# Exploring a minibinder's interface with a Tritonibacter nucleotidyltransferase family protein

The target is a nucleotidyltransferase family protein from Tritonibacter, or possibly one domain of it: MTEDEFLTVVRGNPVVDQVLDGLSATGLKDAWLVAGCLFQTVWNQQTGRPPEFGITDYDVFYFDASDLSWEAEDEAIQRALQELGEVDADIEIRNQARVHLWYEVKFGIPYKPLSRATEGVDRFLAKACMVGVRKTERAGYEVYAPQGFRDLQDLTVRPAEHETFDPVTYRKKAKKWLEFWPELRVIDASAA

The starting design is a 64-residue minibinder: GRTPKDYLDDEMFRLYSRLLKQGKTDLAKQLAPIIHALSKTDDEIPPDIAAAYQRVVAAYEASQ

Predicted structure:
Amino acid sequence: MTEDEFLTVVRGNPVVDQVLDGLSATGLKDAWLVAGCLFQTVWNQQTGRPPEFGITDYDVFYFDASDLSWEAEDEAIQRALQELGEVDADIEIRNQARVHLWYEVKFGIPYKPLSRATEGVDRFLAKACMVGVRKTERAGYEVYAPQGFRDLQDLTVRPAEHETFDPVTYRKKAKKWLEFWPELRVIDASAA
Amino acid sequence: GRTPKDYLDDEMFRLYSRLLKQGKTDLAKQLAPIIHALSKTDDEIPPDIAAAYQRVVAAYEASQ
């Protein structure tokens, strides 16, 4: 699977295409459409399902360290959702500059401050999940895929290799994914 | 799709941020382990977690 093939597939999901078209107008700094809505659209294509099948969340990461307060994030999210208008989906927007402020409270694990939105993508549980797309100023697209597309093309769910990886959460997510996509080949988290 | 657990998690973090901003560190210290405990549950909200959270909410409201 090439980058152009990946873009063609994910843009075939009308919600993905709509959100990508609207991201620049939101004013969100360093904004990317990421994760579930992208790799699940590829799984749908590879398994002959409708593009939106099983997709419940459309995740947007952005990075703005100018005001790390919860209120500033909430205001940015509300404004962005207004600019996107009516989207027939649940859009989740999160400032990647704030993750270290809440991650340790929630999960009990230290989290080093990030410096850009794509570093949040590097922290996903499976290598195939490490994907992001944004529309550029010239009506082109930029793709972030540090693990490439081989696992996506091969329906392979492979554990990530980073300090915040949690095998219990990985197994729970993989089990839920298998309910929708039983064709997935899930690699055991204990396999090195 | 957002679950009742997801909405409660957001509500708890909203209060946590307010407690820190107001310097109510004792209440924030009470809330943090409740947030952590909720993160360990699947999609349901255990009644003991909900009750513990409501006690923090009541103490916060009384302090206003």

None of these binders has been made or assayed, so every structure and binding effect is a prediction.

The binder's first two helices lie against a helical surface of the target that includes Trp70, Trp102, Val105, Lys106 and Phe107. Around this largely hydrophobic patch, acidic binder residues pair with the target's Arg94, Lys106, Lys172 and Lys176.

Each candidate makes replacements in the reference, the best binder so far, and is compared with it. The starting design is the first reference.

## Candidate 1: Gln54Arg and Glu61Arg

Both residues sit in the binder's third helix and have no lasting contact with the target. The double replacement is predicted to impair binding and is dropped. No reliable pose emerges, though added positive charge may be unwelcome near a lysine-rich site.

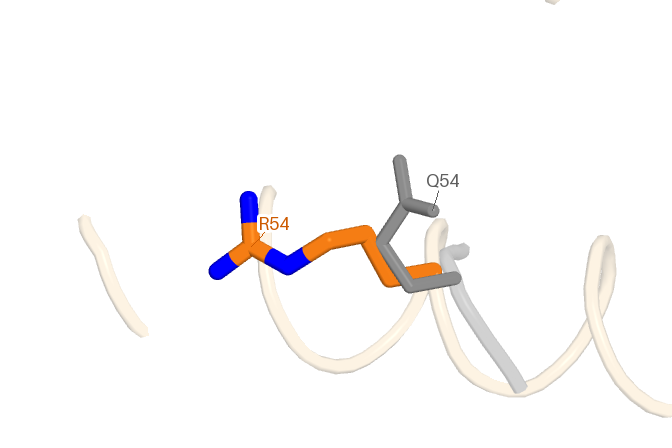
Gln54Arg is shown with the old side chain gray and the new one orange; target residues, blue in close-ups, are too distant to appear here. In every panel, a dashed line is a polar contact in that particular model; the description keeps to bonds found in a majority of the models.

## Candidate 2: Asp42Leu

Asp42, in a binder loop, forms a salt bridge with target Lys172. Leucine makes a poorer predicted binder, so aspartate stays. The new geometry is uncertain, but leucine cannot pair with a charge and probably suits this polar spot badly.

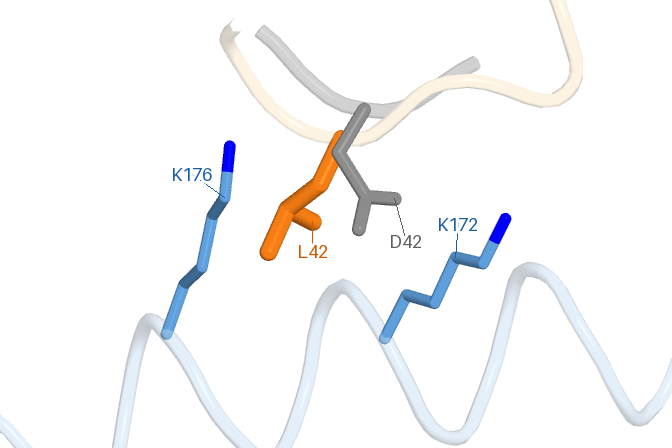
Asp42Leu is shown with target Lys172 and Lys176.

## Candidate 3: Ile35Tyr and Asp43Glu

Ile35 in helix 2 rests against target Val105 and Lys106, while loop residue Asp43 pairs with target Lys176. The replacements are predicted to destabilize the complex, and neither is kept. Tyrosine may be too bulky, but there is no dependable pose, and the two effects cannot be separated.

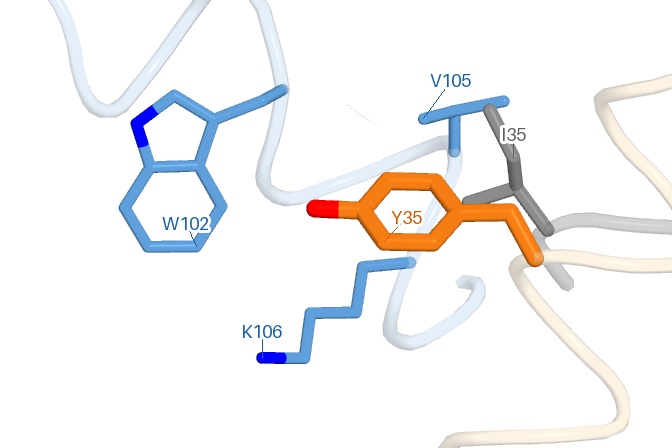
Ile35Tyr is shown with target Trp102, Val105 and Lys106.

## Candidate 4: Arg2Lys and Phe13Trp

Arg2, near the binder's N-terminus, forms a salt bridge with target Glu92. Phe13 in helix 1 nestles among target Trp102, Val105 and Lys106. This candidate is a much poorer predicted binder and is discarded. Its placement is unresolved; the larger ring may crowd the patch, or lysine may substitute poorly for arginine.

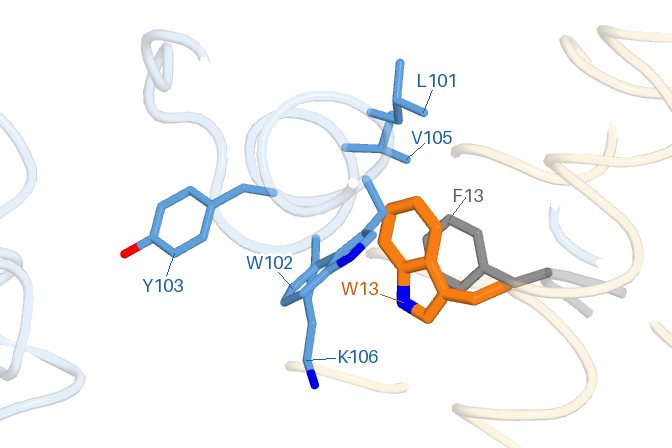
Phe13Trp is shown with target residues including Trp102, Val105 and Lys106.

## Candidate 5: Asp9Glu and Ser17Glu

In helix 1, Asp9 pairs with target Lys106 and Ser17 touches target Trp70. Together the replacements are predicted to stabilize the complex greatly, and this becomes the reference.

Glu9 keeps the salt bridge and also lies along Lys106. Glu17 still touches Trp70, hydrogen-bonds to its backbone and forms a salt bridge with target Arg98, despite approaching the like charge of target Glu71. These added contacts may help, although this comparison cannot apportion credit.

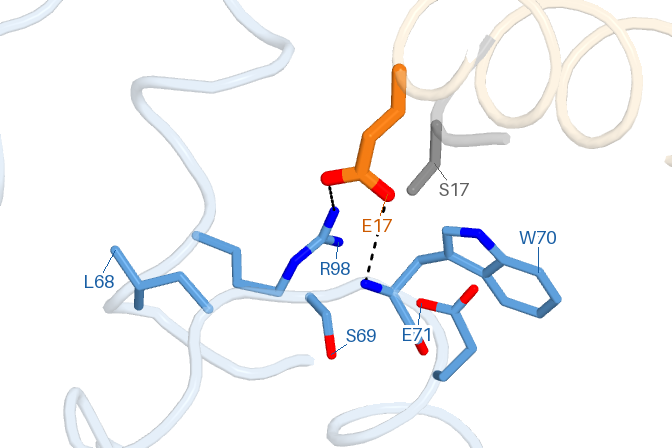
Ser17Glu is shown with target residues including Trp70, Glu71 and Arg98.

## Candidate 6: Tyr16Arg and Asp43His

Tyr16 in helix 1 leans on target Val105, and Asp43 now only grazes target Lys176. Predicted binding is severely impaired, so the reference stands. Arg16 still reaches Val105, but His43 has no stable partner, and binder Thr41 loses its backbone hydrogen bond to target Lys172. Arginine may cover valine less well than an aromatic ring does, and losing an acid near lysines could add to the cost.

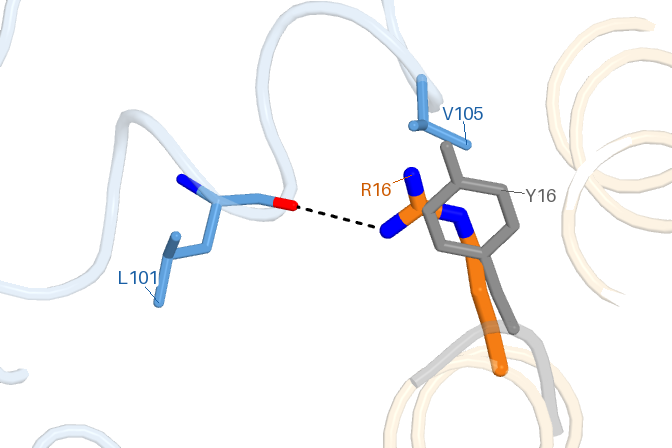
Tyr16Arg is shown with target Leu101 and Val105.

## Candidate 7: Thr41Ala

Loop residue Thr41 hydrogen-bonds through its backbone to target Lys172. Alanine leaves predicted binding essentially unchanged and is not adopted. Ala41 makes no persistent contact, suggesting that this bond contributes little.

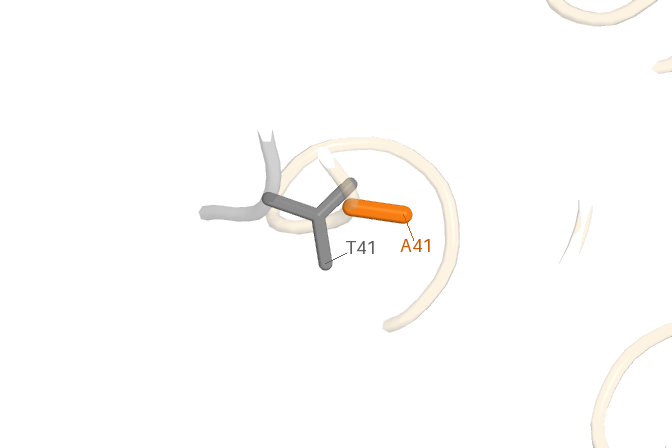
Thr41Ala is shown with no target residue near enough to draw.

## Candidate 8: Glu9Trp and Lys40Glu

Glu9 pairs with target Lys106, while Lys40 in helix 2 just brushes target Lys172. The combination is predicted to destabilize the complex strongly and is set aside. Trp9 contacts target Trp102 and Lys106 without a salt bridge. Binder Phe13 trades Lys106 for target Leu101, and binder Lys21 loses its pairing with target Glu71. The bulky ring may disturb neighboring packing, though Glu40 could also contribute.

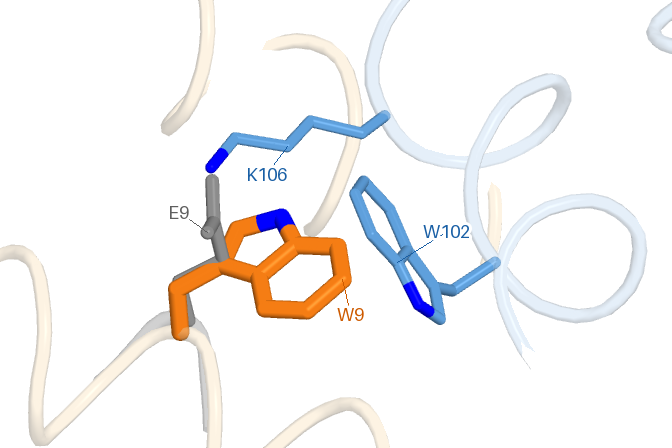
Glu9Trp is shown with target Trp102 and Lys106.

## Candidate 9: Glu9Asn and Ala32Ile

Glu9 has its salt bridge to target Lys106, and Ala32 in helix 2 scarcely reaches target Val105. The result is a far poorer predicted binder, which is not kept. With no trustworthy pose, both the shorter, neutral residue at 9 and crowding at 32 are possible causes.

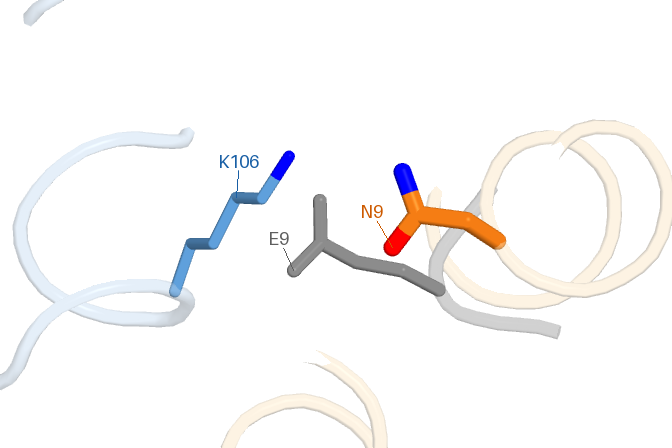
Glu9Asn is shown with target Lys106.

## Candidate 10: Ala32Leu

Here Ala32, at the edge of target Val105, changes alone. Leucine is predicted to impair binding sharply, so alanine stays. The complex cannot be modelled with confidence, but position 32 seems short of room, which could also explain candidate 9.

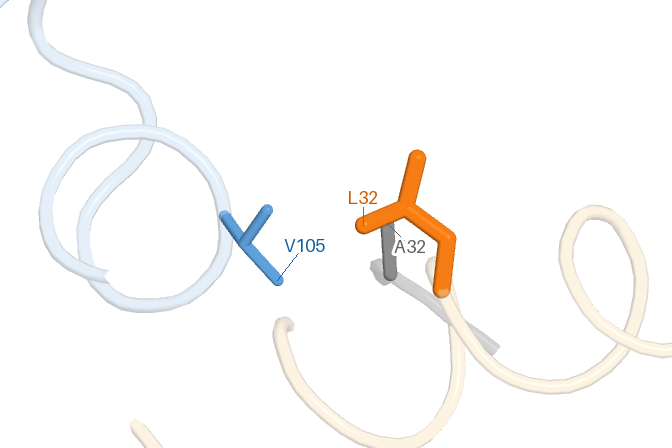
Ala32Leu is shown with target Val105.

## Candidate 11: Phe13Leu and Ser39Asn

Phe13 contacts target Trp102, Val105 and Lys106, and Ser39 in helix 2 hydrogen-bonds to the Lys106 backbone. This candidate is a much better predicted binder and becomes the reference.

Leu13 rests on Trp102, while Asn39 keeps the hydrogen bond and adds contact with target Phe107. Binder Asp10 and Arg14 gain salt bridges to target Arg94 and Asp74, respectively. A smaller residue at 13 may let helix 1 settle more favorably, but either replacement could be responsible.

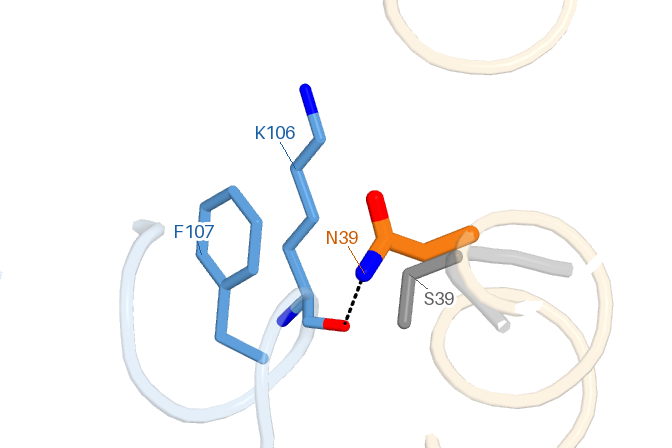
Ser39Asn is shown with target Lys106 and Phe107.

## Candidate 12: Glu17Asp

Glu17 touches target Trp70, bonds to its backbone and pairs with target Arg98. Shortening it has little predicted effect on binding, and glutamate remains. Asp17 retains only the packing against Trp70, which binder Leu13 now also reaches. The two polar links therefore appear dispensable here.

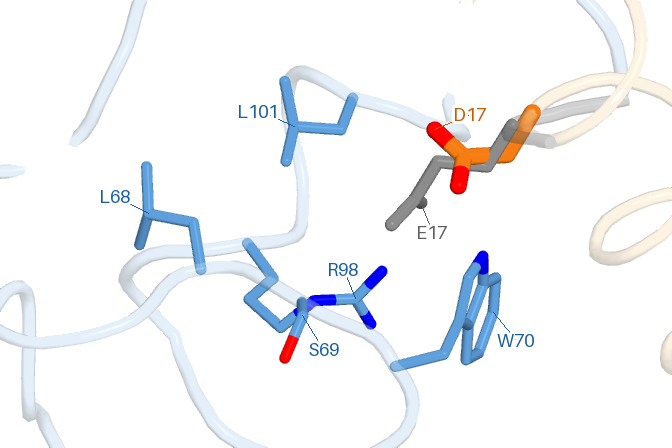
Glu17Asp is shown with target residues including Trp70 and Arg98.

## Candidate 13: Glu9Asp

This restores the starting residue in place of Glu9, the partner of target Lys106. The complex is predicted to be about as stable, so the reference holds. Asp9 makes the same salt bridge. This hints that Ser17Glu drove the gain in candidate 5, although the surrounding residues have since changed.

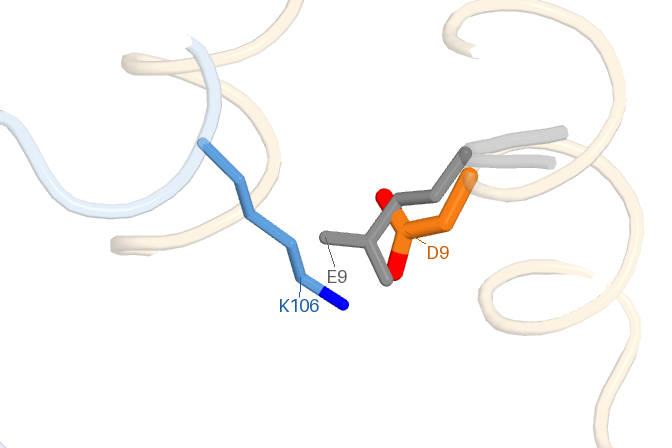
Glu9Asp is shown with target Lys106.

## Candidate 14: His36Leu

His36 in helix 2 touches target Phe107 and hydrogen-bonds to the backbone of target Lys106. Leucine is predicted to improve binding and joins the reference. It gives up the hydrogen bond but stays against Phe107, where a nonpolar side chain probably suits the aromatic ring better.

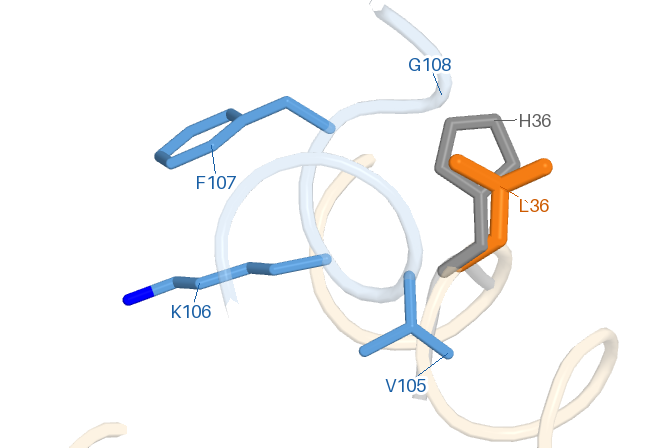
His36Leu is shown with target Val105, Lys106, Phe107 and Gly108.

## Candidate 15: Asp10His and Arg14Ala

In helix 1, Asp10 pairs with target Arg94, while Arg14 lies against target Trp70 and pairs with target Asp74. Replacing both is predicted to destabilize the complex severely, so both stay. No pose is reliable, but losing complementary charges and the cover over Trp70 is a plausible cause.

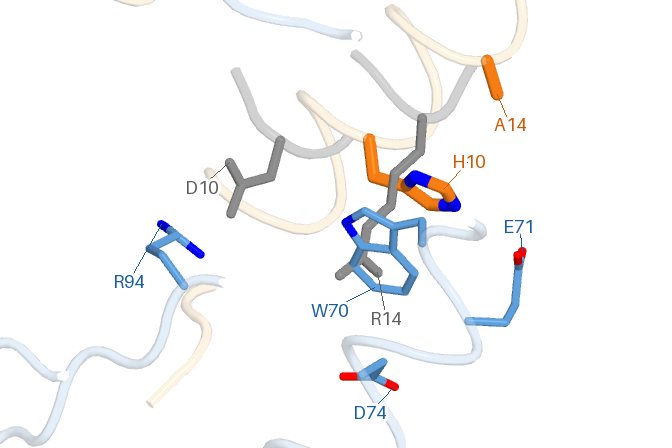
Asp10His and Arg14Ala are shown with target Trp70, Glu71, Asp74 and Arg94.

## Candidate 16: Leu13Lys and Lys40Ile

Leu13 sits against target Trp102 and Lys106, and Lys40 makes only glancing contact with target Lys172. The candidate is a far poorer predicted binder and is rejected. Its geometry is uncertain. Burying a positive charge beside Lys106 is likely costly, though Ile40 may share the blame.

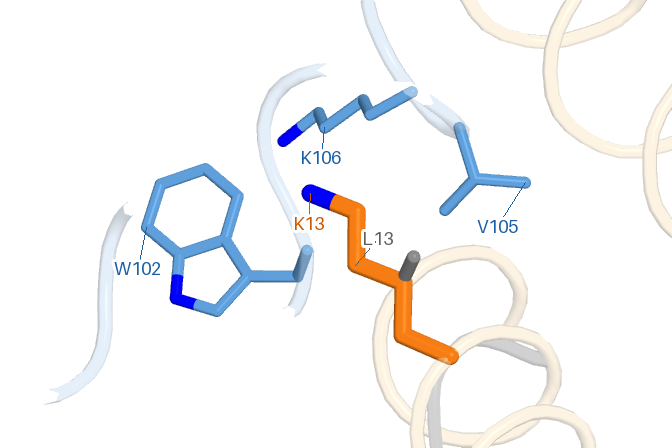
Leu13Lys, laid onto the earlier design's pose, is shown with target Trp102, Val105 and Lys106.

## Candidate 17: Glu9Gln

Glutamine removes the charge with which Glu9 engages target Lys106. Predicted binding is about the same, and the reference is retained. Gln9 hardly meets Lys106, and binder Asp42 loses its salt bridge to target Lys172, so neither pairing seems essential in this setting.

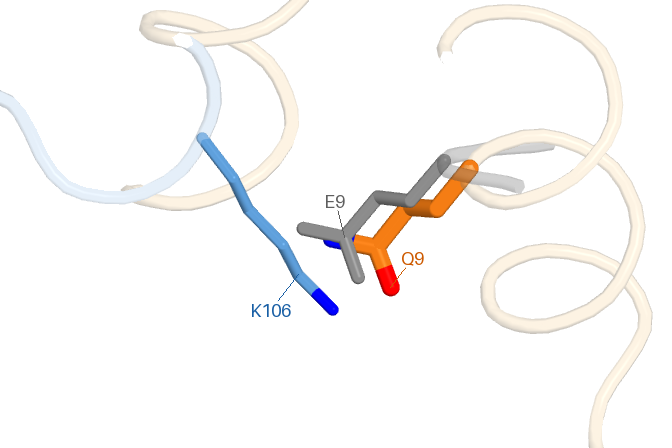
Glu9Gln is shown with target Lys106.

## The resulting design

Candidate 14 is the best overall, carrying Asp9Glu, Phe13Leu, Ser17Glu, His36Leu and Ser39Asn. It is a far better predicted binder than the starting design, and its interface is modelled with confidence.

Its sequence is: GRTPKDYLEDEMLRLYERLLKQGKTDLAKQLAPIILALNKTDDEIPPDIAAAYQRVVAAYEASQ

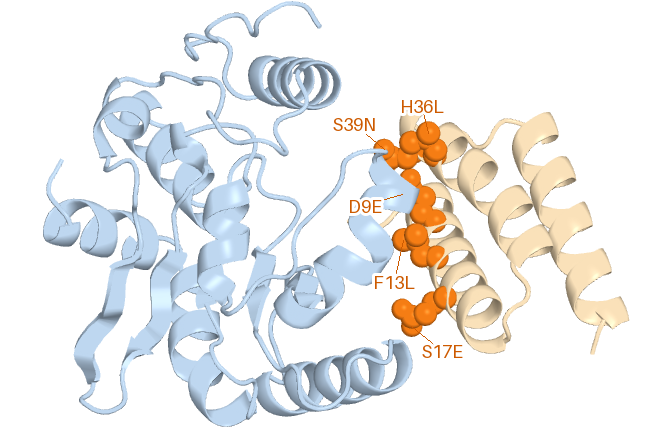
The whole final complex is shown with the target pale blue, the binder pale orange and the side chains that differ from the start as orange spheres.

## What this target wants from a binder

The predictions favor a hydrophobic center, with binder Leu13 against target Trp102, Tyr16 and Ile35 against target Val105, and Leu36 against target Phe107. Beside them, Asn39 bonds to the backbone of target Lys106. Leu36 helps as a single replacement, whereas Leu13 and Asn39 are supported only as a pair.

Around that center, they favor complementary charges: Asp10 facing target Arg94, Arg14 facing target Asp74, and aspartates at 42 and 43 near target Lys172 and Lys176. Individual salt bridges can be dispensable, since position 17 accepts either acid and position 9 accepts glutamate, aspartate or glutamine.

The clearest things to avoid are bulk at binder position 32 and leucine at 42. On the weaker evidence of paired replacements, the predictions also disfavor tryptophan at 9 or 13, tyrosine at 35, positive charge at 13 or 16, and removing the charges at 10 and 14 together.